Heavy- and light-chain replacements at the interface with a Verrucomicrobiota nucleotidyl transferase domain protein

The target is a polymerase nucleotidyl transferase domain-containing protein from Verrucomicrobiota, and the binder is an antibody Fv. Both are numbered sequentially along each chain shown.

Target sequence: MQLKDHIPVAYARRLAHSIGRYLKDRYGATKVLLFGSLTLGAYNPDFSDIDVYFEGVREELVASAMADCRRNFGERDSMGRKRIDYVQAEHLAPEQRDRISKVGEEI

Starting binder, heavy and light variable domains: VH: QVQLLQSGAELVRPGSSVKISCKASGYTFTSYSIHWVKQRPGQGLEWIGQINPSDGDTHYNGNFRDKATLTADKSSSTAYMHLSSLTSEDSAVYFCARIRVSHRSRSYWGQGTLVTVSA VL: DIQMTQSPASLSVSVGETVTITCRASENINNIVIWYQQKQGKSPQLLVYAALMLADGVPSRFSGSGSGTQYSLKINSLQSEDFGSYYCQHLSKPPYTFGAGTKLEIK

The two are predicted to dock like this:
Amino acid sequence: MQLKDHIPVAYARRLAHSIGRYLKDRYGATKVLLFGSLTLGAYNPDFSDIDVYFEGVREELVASAMADCRRNFGERDSMGRKRIDYVQAEHLAPEQRDRISKVGEEI
Amino acid sequence: QVQLLQSGAELVRPGSSVKISCKASGYTFTSYSIHWVKQRPGQGLEWIGQINPSDGDTHYNGNFRDKATLTADKSSSTAYMHLSSLTSEDSAVYFCARIRVSHRSRSYWGQGTLVTVSA
Amino acid sequence: DIQMTQSPASLSVSVGETVTITCRASENINNIVIWYQQKQGKSPQLLVYAALMLADGVPSRFSGSGSGTQYSLKINSLQSEDFGSYYCQHLSKPPYTFGAGTKLEIK
């Protein structure tokens, strides 16, 4: 799936919720958060990416989950720019996980 | 690895002009706008303008509209800033930057180009 | 054009102290604010985006806050590596102006 060059707030949020449902249902994610500019009301599509945090996918399945998410929901727009930032909780320092959890929105 | 490499320092006389280059590597040049920023010695940062390399579209700070002209060459992945009618007020370090904000910062800055305008 | 009024212009402080730097925008910028740190002779480095989101690797002693037209960067328990200059910038609409900067010096 190819993303548009311009990704307005409503589309970005709808896409994020689809990703969250997919990771939970298909890959057993225990927590998926939208965070960053979108959840803080500070999204500008000219500068901002979609930040998605996920937790609880078995490590041996993560590569498949990311490949499936990129295929089903996209990652790059038509200009080749990465527009979705998939952040795996298990690769973050505990301090970073806590920080994202305080501002993140369950999806 | 993303890099913005700027041309070397310039020592020029008042009334002349200078053209600073910013060569991009490690990414698709036409995918991101290039921003230009001025910093006089011991002073703060000042936004000059931006250029979209894909179509050449520009936006300028009004303070620089008659001073700076931004261009981009797709074939060499290089952005340029032309400064005209130089005065001592134009003596500064000039940066190019690709600005993108997310958890993993994807913003990159050139090393800066010192321009000295001296009689 | 949106103007960013940053204060104070300079601070002379000791290691271990707490510092607050402020930026006021001439109009509502909807949290589309970033904070930079610049070491002498170096390019600016991103600290905070979306008014309060720390970039990856930024220590937790840094925090951003604010909304509307008033924004702040707080540094708790200053370390020797925190001395340098700090700038706010809005990314709401062109021109993307900076605050005048705050020079943070050792007392």

Every structure here was computed, and every verdict on binding was read from those predicted complexes; nothing was measured.

The first variant changed the starting binder, the first template, at four heavy-chain positions. Carrying S31T/Y32N/R100H/R104W, the complex with the target was predicted to be far less stable than the template, which was kept. In the template, heavy-chain Arg100 formed a salt bridge with target Asp49, and heavy-chain Arg104 formed one with target Asp85. Ser31 and Tyr32 lay against target Arg81. None of the four new side chains was placed reliably. Losing positive charge opposite two aspartates probably hurt, though the four effects cannot be separated.

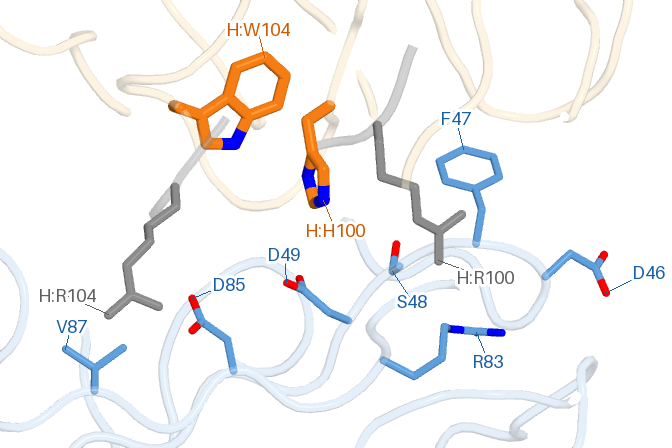
Heavy-chain R100H and R104W near target Asp49 and Arg83, with the old side chains gray, the new ones orange and the target's residues blue. Only one of the repeated predictions is pictured each time, with dashes for its possible hydrogen bonds; the discussion ignores those that don't recur across predictions.

The next variant combined heavy-chain I99R with light-chain I32P/L91V/S92E. Together these were likely a severe setback by prediction, and the template was unchanged. Heavy-chain Ile99 and light-chain Leu91 had both packed against target Phe47, light-chain Ile32 had touched target Ala42, and light-chain Ser92 had made only slight contact with target Asn44. The model gave no dependable position for any replacement. One plausible problem was the charged arginine, a poor match for the greasy face of Phe47.

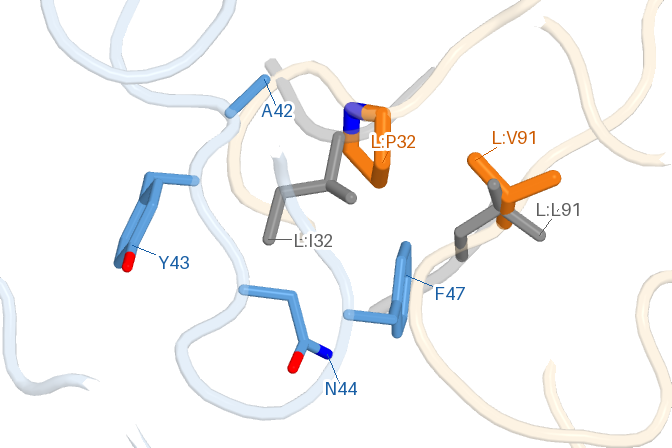
Light-chain I32P and L91V near target Ala42, Asn44 and Phe47.

Another variant joined heavy-chain I99W to light-chain Y49F/L91W/Y96F. Here the set lowered predicted binding by a wide margin, so the template stood. Three of the positions, heavy-chain 99 and light-chain 91 and 96, had surrounded target Phe47, while light-chain Tyr49 had hydrogen-bonded to target Asp51. The new residues had no trustworthy placement. Y49F removed the hydroxyl needed for that side-chain bond, and two tryptophans may have been too bulky around Phe47.

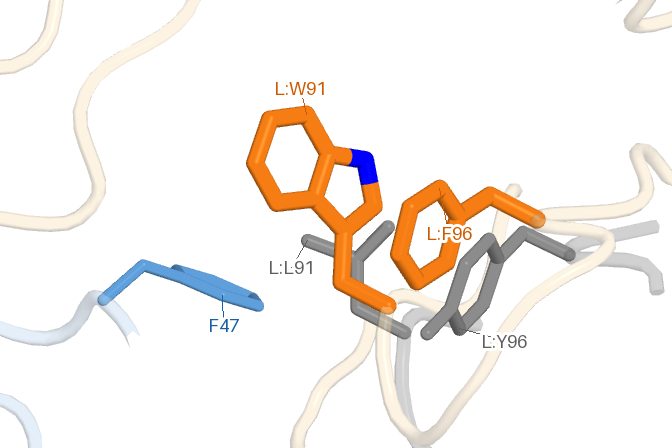
Light-chain L91W and Y96F near target Phe47.

Heavy-chain H103F was then tried alone. It left the binder stronger by prediction, and it was carried forward into the template. His103 had packed on target Phe35 and Val87; Phe103 kept both, reached Leu92 and Ile100 as well, and its backbone hydrogen-bonded to Asp51. A larger, nonpolar aromatic ring probably suited this mostly hydrophobic pocket better than histidine did.

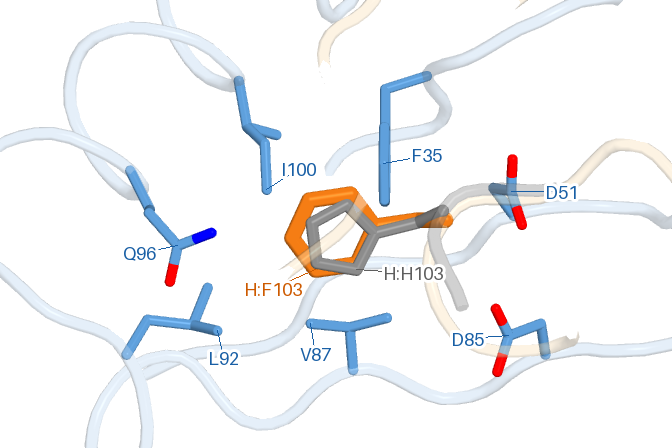
Heavy-chain H103F among target Phe35, Val87, Leu92 and Ile100.

The following variant paired heavy-chain R100Y with light-chain Y96R. Carrying both, the complex appeared far less stable than the template in the prediction, and neither was kept. Heavy-chain Arg100 had held its salt bridge with target Asp49 and hydrogen-bonded to the backbone of target Lys82, while light-chain Tyr96 had packed on target Phe47. Neither new side chain settled into a reliable pose. Tyrosine cannot replace arginine's positive charge beside Asp49, which may account for part of the loss.

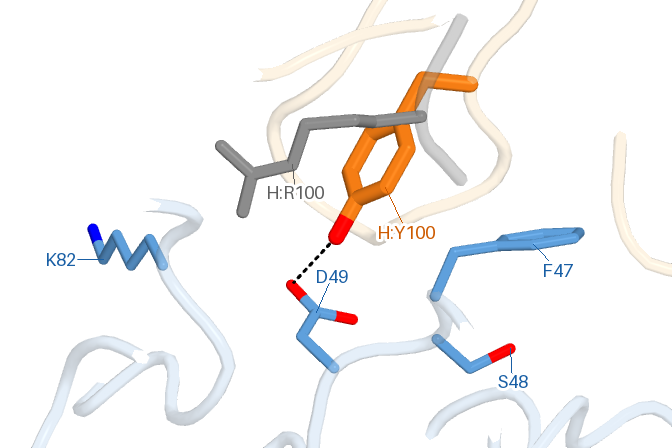
Heavy-chain R100Y near target Asp49 and Lys82.

Heavy-chain Y32F/S102K came next. The pair was likely a large setback by prediction, and the template carried on without it. Tyr32 had packed on target Arg81 and hydrogen-bonded to the backbone of target Lys82; Ser102 had hydrogen-bonded to target Asp49. Phenylalanine lacks the hydroxyl that made the Tyr32 bond. Lysine's charge should have suited Asp49, so charge does not explain the result, and with both residues poorly placed the contacts offer little more.

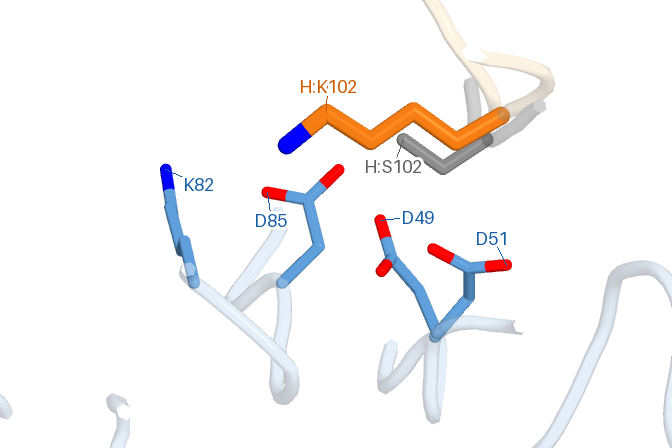
Heavy-chain S102K near target Asp49, Lys82 and Asp85.

A further variant combined heavy-chain S33K with light-chain I32S. Here the two replacements raised predicted binding, and both joined the template. Heavy-chain Ser33 had made no steady contact, whereas Lys33 formed a salt bridge with target Asp46. Light-chain Ser32 kept only a faint touch on target Ala42, where isoleucine had packed. The new pairing of opposite charges probably helped, but the share of each replacement was not isolated.

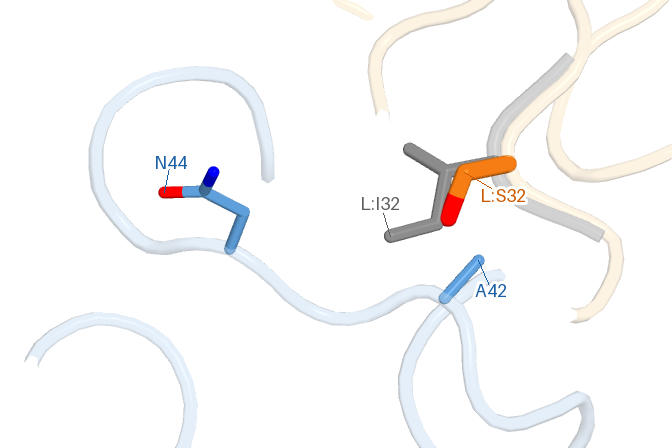
Light-chain I32S near target Ala42 and Asn44.

Heavy-chain S102I was next tested with light-chain L52D. The pair left the binder much weaker by prediction, and the template was retained. Heavy-chain Ser102 had sat against target Asp49, and light-chain Leu52 had packed on target Leu40. Neither replacement was positioned with confidence. Both may have clashed in character with their neighbors, a greasy side chain beside an aspartate and a charged one beside a leucine.

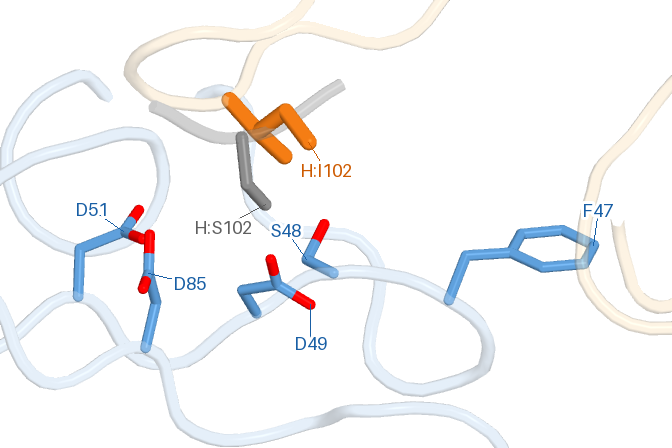
Heavy-chain S102I near target Asp49 and Asp85.

Four replacements followed: heavy-chain T30S/I99V and light-chain S32M/Y96P. Carrying them, the complex was predicted to be more stable than the template, and all four were carried forward. Heavy-chain position 30 had no steady contact before or after, and Val99 still packed on target Phe47. Light-chain Met32 packed on target Ala42, which serine had scarcely touched, while Pro96 gave up tyrosine's contact with Phe47. Methionine's longer nonpolar side chain may have helped, but this variant could not divide the credit.

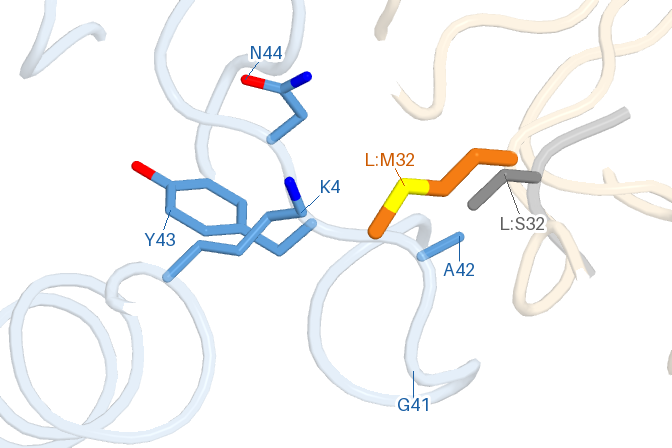
Light-chain S32M near target Ala42, Tyr43 and Asn44.

The next variant carried heavy-chain K33G/R100S/R104K and light-chain L91H. This was likely a severe setback by prediction, and the template was left alone. Heavy-chain Lys33, Arg100 and Arg104 had formed salt bridges with target Asp46, Asp49 and Asp85, respectively, and light-chain Leu91 had packed on target Phe47. None of the new side chains was confidently placed. Glycine and serine removed two positive charges facing aspartates, a probable cost, although the four effects remain entangled.

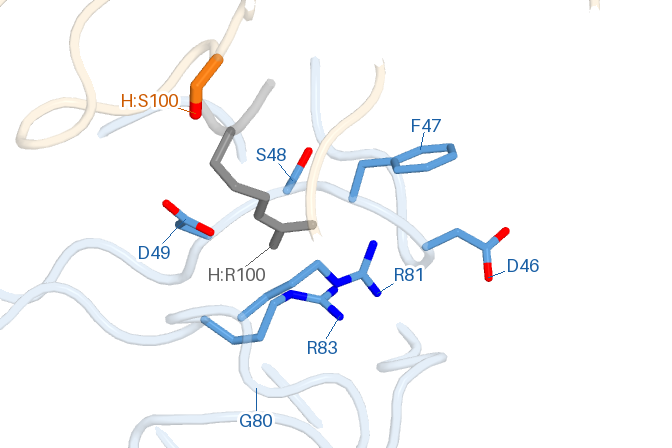
Heavy-chain R100S near target Asp46, Asp49 and Arg83.

Light-chain P96Y was examined by itself. Here it lowered predicted binding, and Pro96 stayed in the template. Tyr96 regained packing on target Phe47, yet heavy-chain Val101 lost its packing on target Ser48, and heavy-chain Ser102 lost its packing on target Asp85. The contacts do not say why the trade was unfavorable, but the result supports proline here.

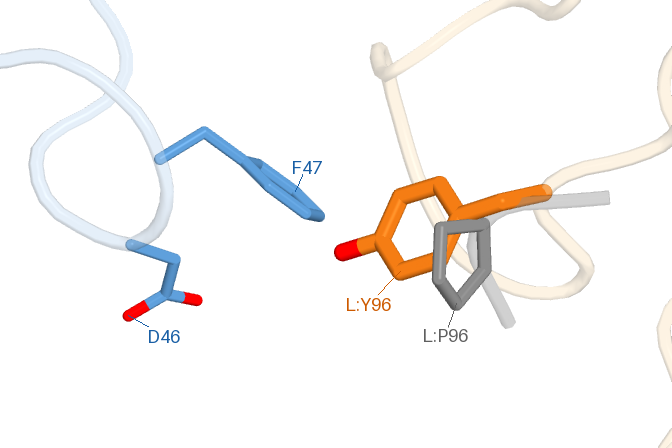
Light-chain P96Y near target Asp46 and Phe47.

Light-chain L91P was also a lone replacement. It left the binder much weaker by prediction, so Leu91 remained. Leucine had packed on target Phe47 and made a backbone hydrogen bond to target Asn44; proline had no steady contact. Heavy-chain His35 and Val99 also lost their packing on Phe47, and heavy-chain Lys33 lost its salt bridge with target Asp46. Leu91 therefore seems to support more than its own contacts.

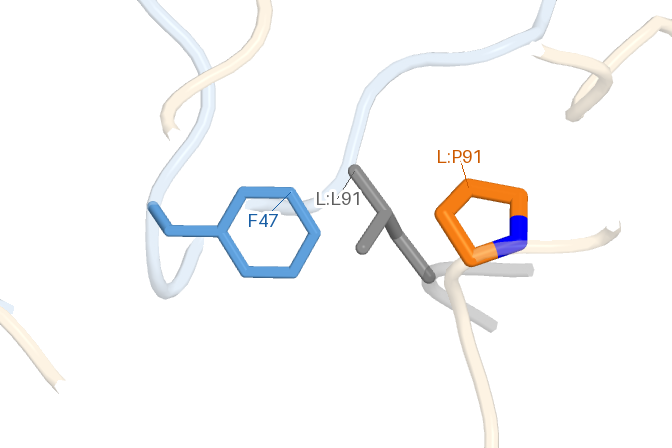
Light-chain L91P near target Phe47.

Another heavy-chain set was Y32R/S102N/R104Y/S105D. Carrying it, the complex appeared far less stable than the template in the prediction, and none of it was adopted. Tyr32 had bonded to target Arg76 and Arg83, Ser102 to target Asp49 and Asp85, Arg104 to Asp85, and Ser105 to Asp49. The replacements had no confident positions. Y32R and S105D each probably set like charges near each other, but no single change can be blamed.

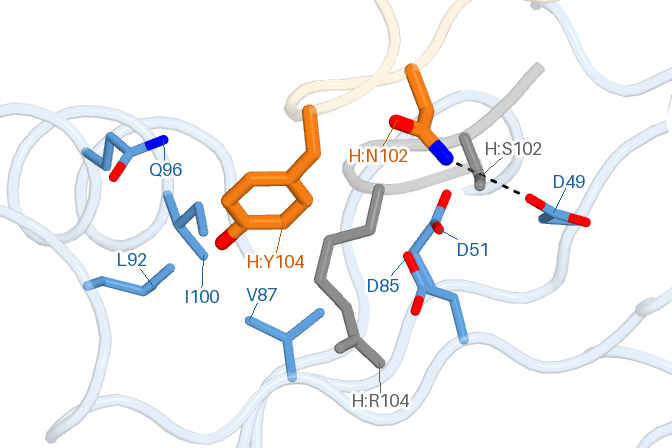
Heavy-chain R104Y and S102N near target Asp49, Asp85 and Val87.

Heavy-chain F103P/R104H was tried next. The pair was likely a large setback by prediction, and the template did not change. Pro103 kept contact with target Phe35 and Val87 but lost Leu92, Ile100 and the backbone hydrogen bonds to Asp51 and Asp85. His104 still hydrogen-bonded to Asp85, without arginine's salt bridge. Proline's smaller, nonaromatic side chain probably filled the pocket less well, though the two changes were not tested apart.

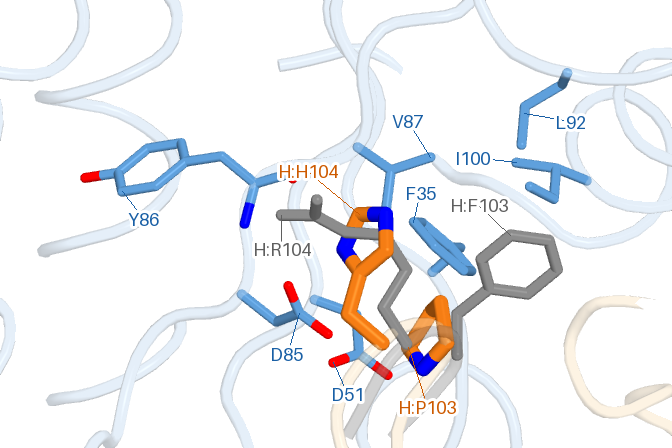
Heavy-chain F103P and R104H near target Phe35, Asp85, Leu92 and Ile100.

Heavy-chain F103L was then combined with light-chain L91T. Here the pair sharply lowered predicted binding, and the template stayed as it was. Leu103 packed on target Phe35, Val87 and Gln96 but lost Leu92, Ile100 and the backbone bonds to Asp51 and Asp85. Light-chain Thr91 kept both the Phe47 packing and the Asn44 backbone bond. The visible losses therefore point toward position 103, without proving it.

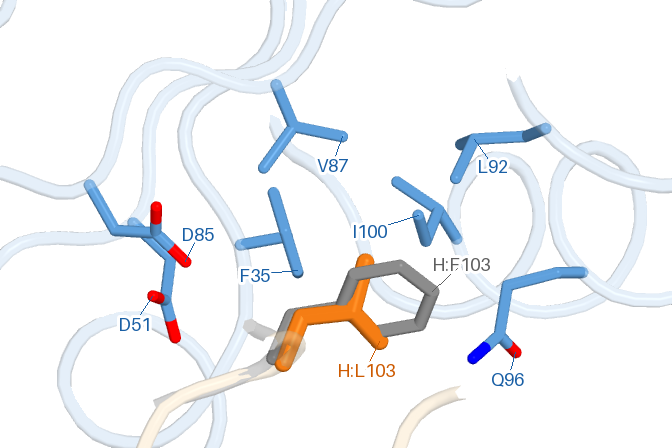
Heavy-chain F103L near target Phe35, Val87, Leu92, Gln96 and Ile100.

The overall best design was the template with heavy-chain T30S/S33K/I99V/H103F and light-chain I32M/Y96P, predicted to bind far better than the starting binder.

Final binder, heavy and light variable domains: VH: QVQLLQSGAELVRPGSSVKISCKASGYTFSSYKIHWVKQRPGQGLEWIGQINPSDGDTHYNGNFRDKATLTADKSSSTAYMHLSSLTSEDSAVYFCARVRVSFRSRSYWGQGTLVTVSA VL: DIQMTQSPASLSVSVGETVTITCRASENINNMVIWYQQKQGKSPQLLVYAALMLADGVPSRFSGSGSGTQYSLKINSLQSEDFGSYYCQHLSKPPPTFGAGTKLEIK

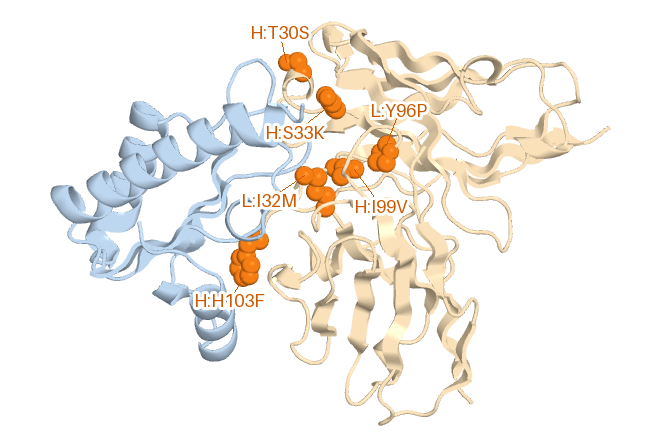
The whole final complex, with the target pale blue, the binder pale orange and the side chains that differ from the start shown as orange spheres.

The predictions favor a binder that sets positive charge against the target's aspartates and a large aromatic ring in its hydrophobic pocket. Heavy-chain Arg100 and Arg104 serve Asp49 and Asp85; every variant that replaced either fell far behind, even with lysine at 104, but always alongside other changes. Lys33 adds a likely useful partner for Asp46. At heavy-chain 103, phenylalanine beat histidine in a direct test, while proline and leucine appeared only in losing pairs. Around Phe47, the predictions favor light-chain Leu91, with proline clearly unsuitable, and a modest nonpolar residue at heavy-chain 99, where arginine and tryptophan came only in losing sets. Light-chain 96 favors proline over tyrosine, for reasons the contacts leave open. Light-chain 32 accepted serine and then methionine. Heavy-chain Tyr32 and Ser102 are best kept, with the caution that their replacements were never tested alone.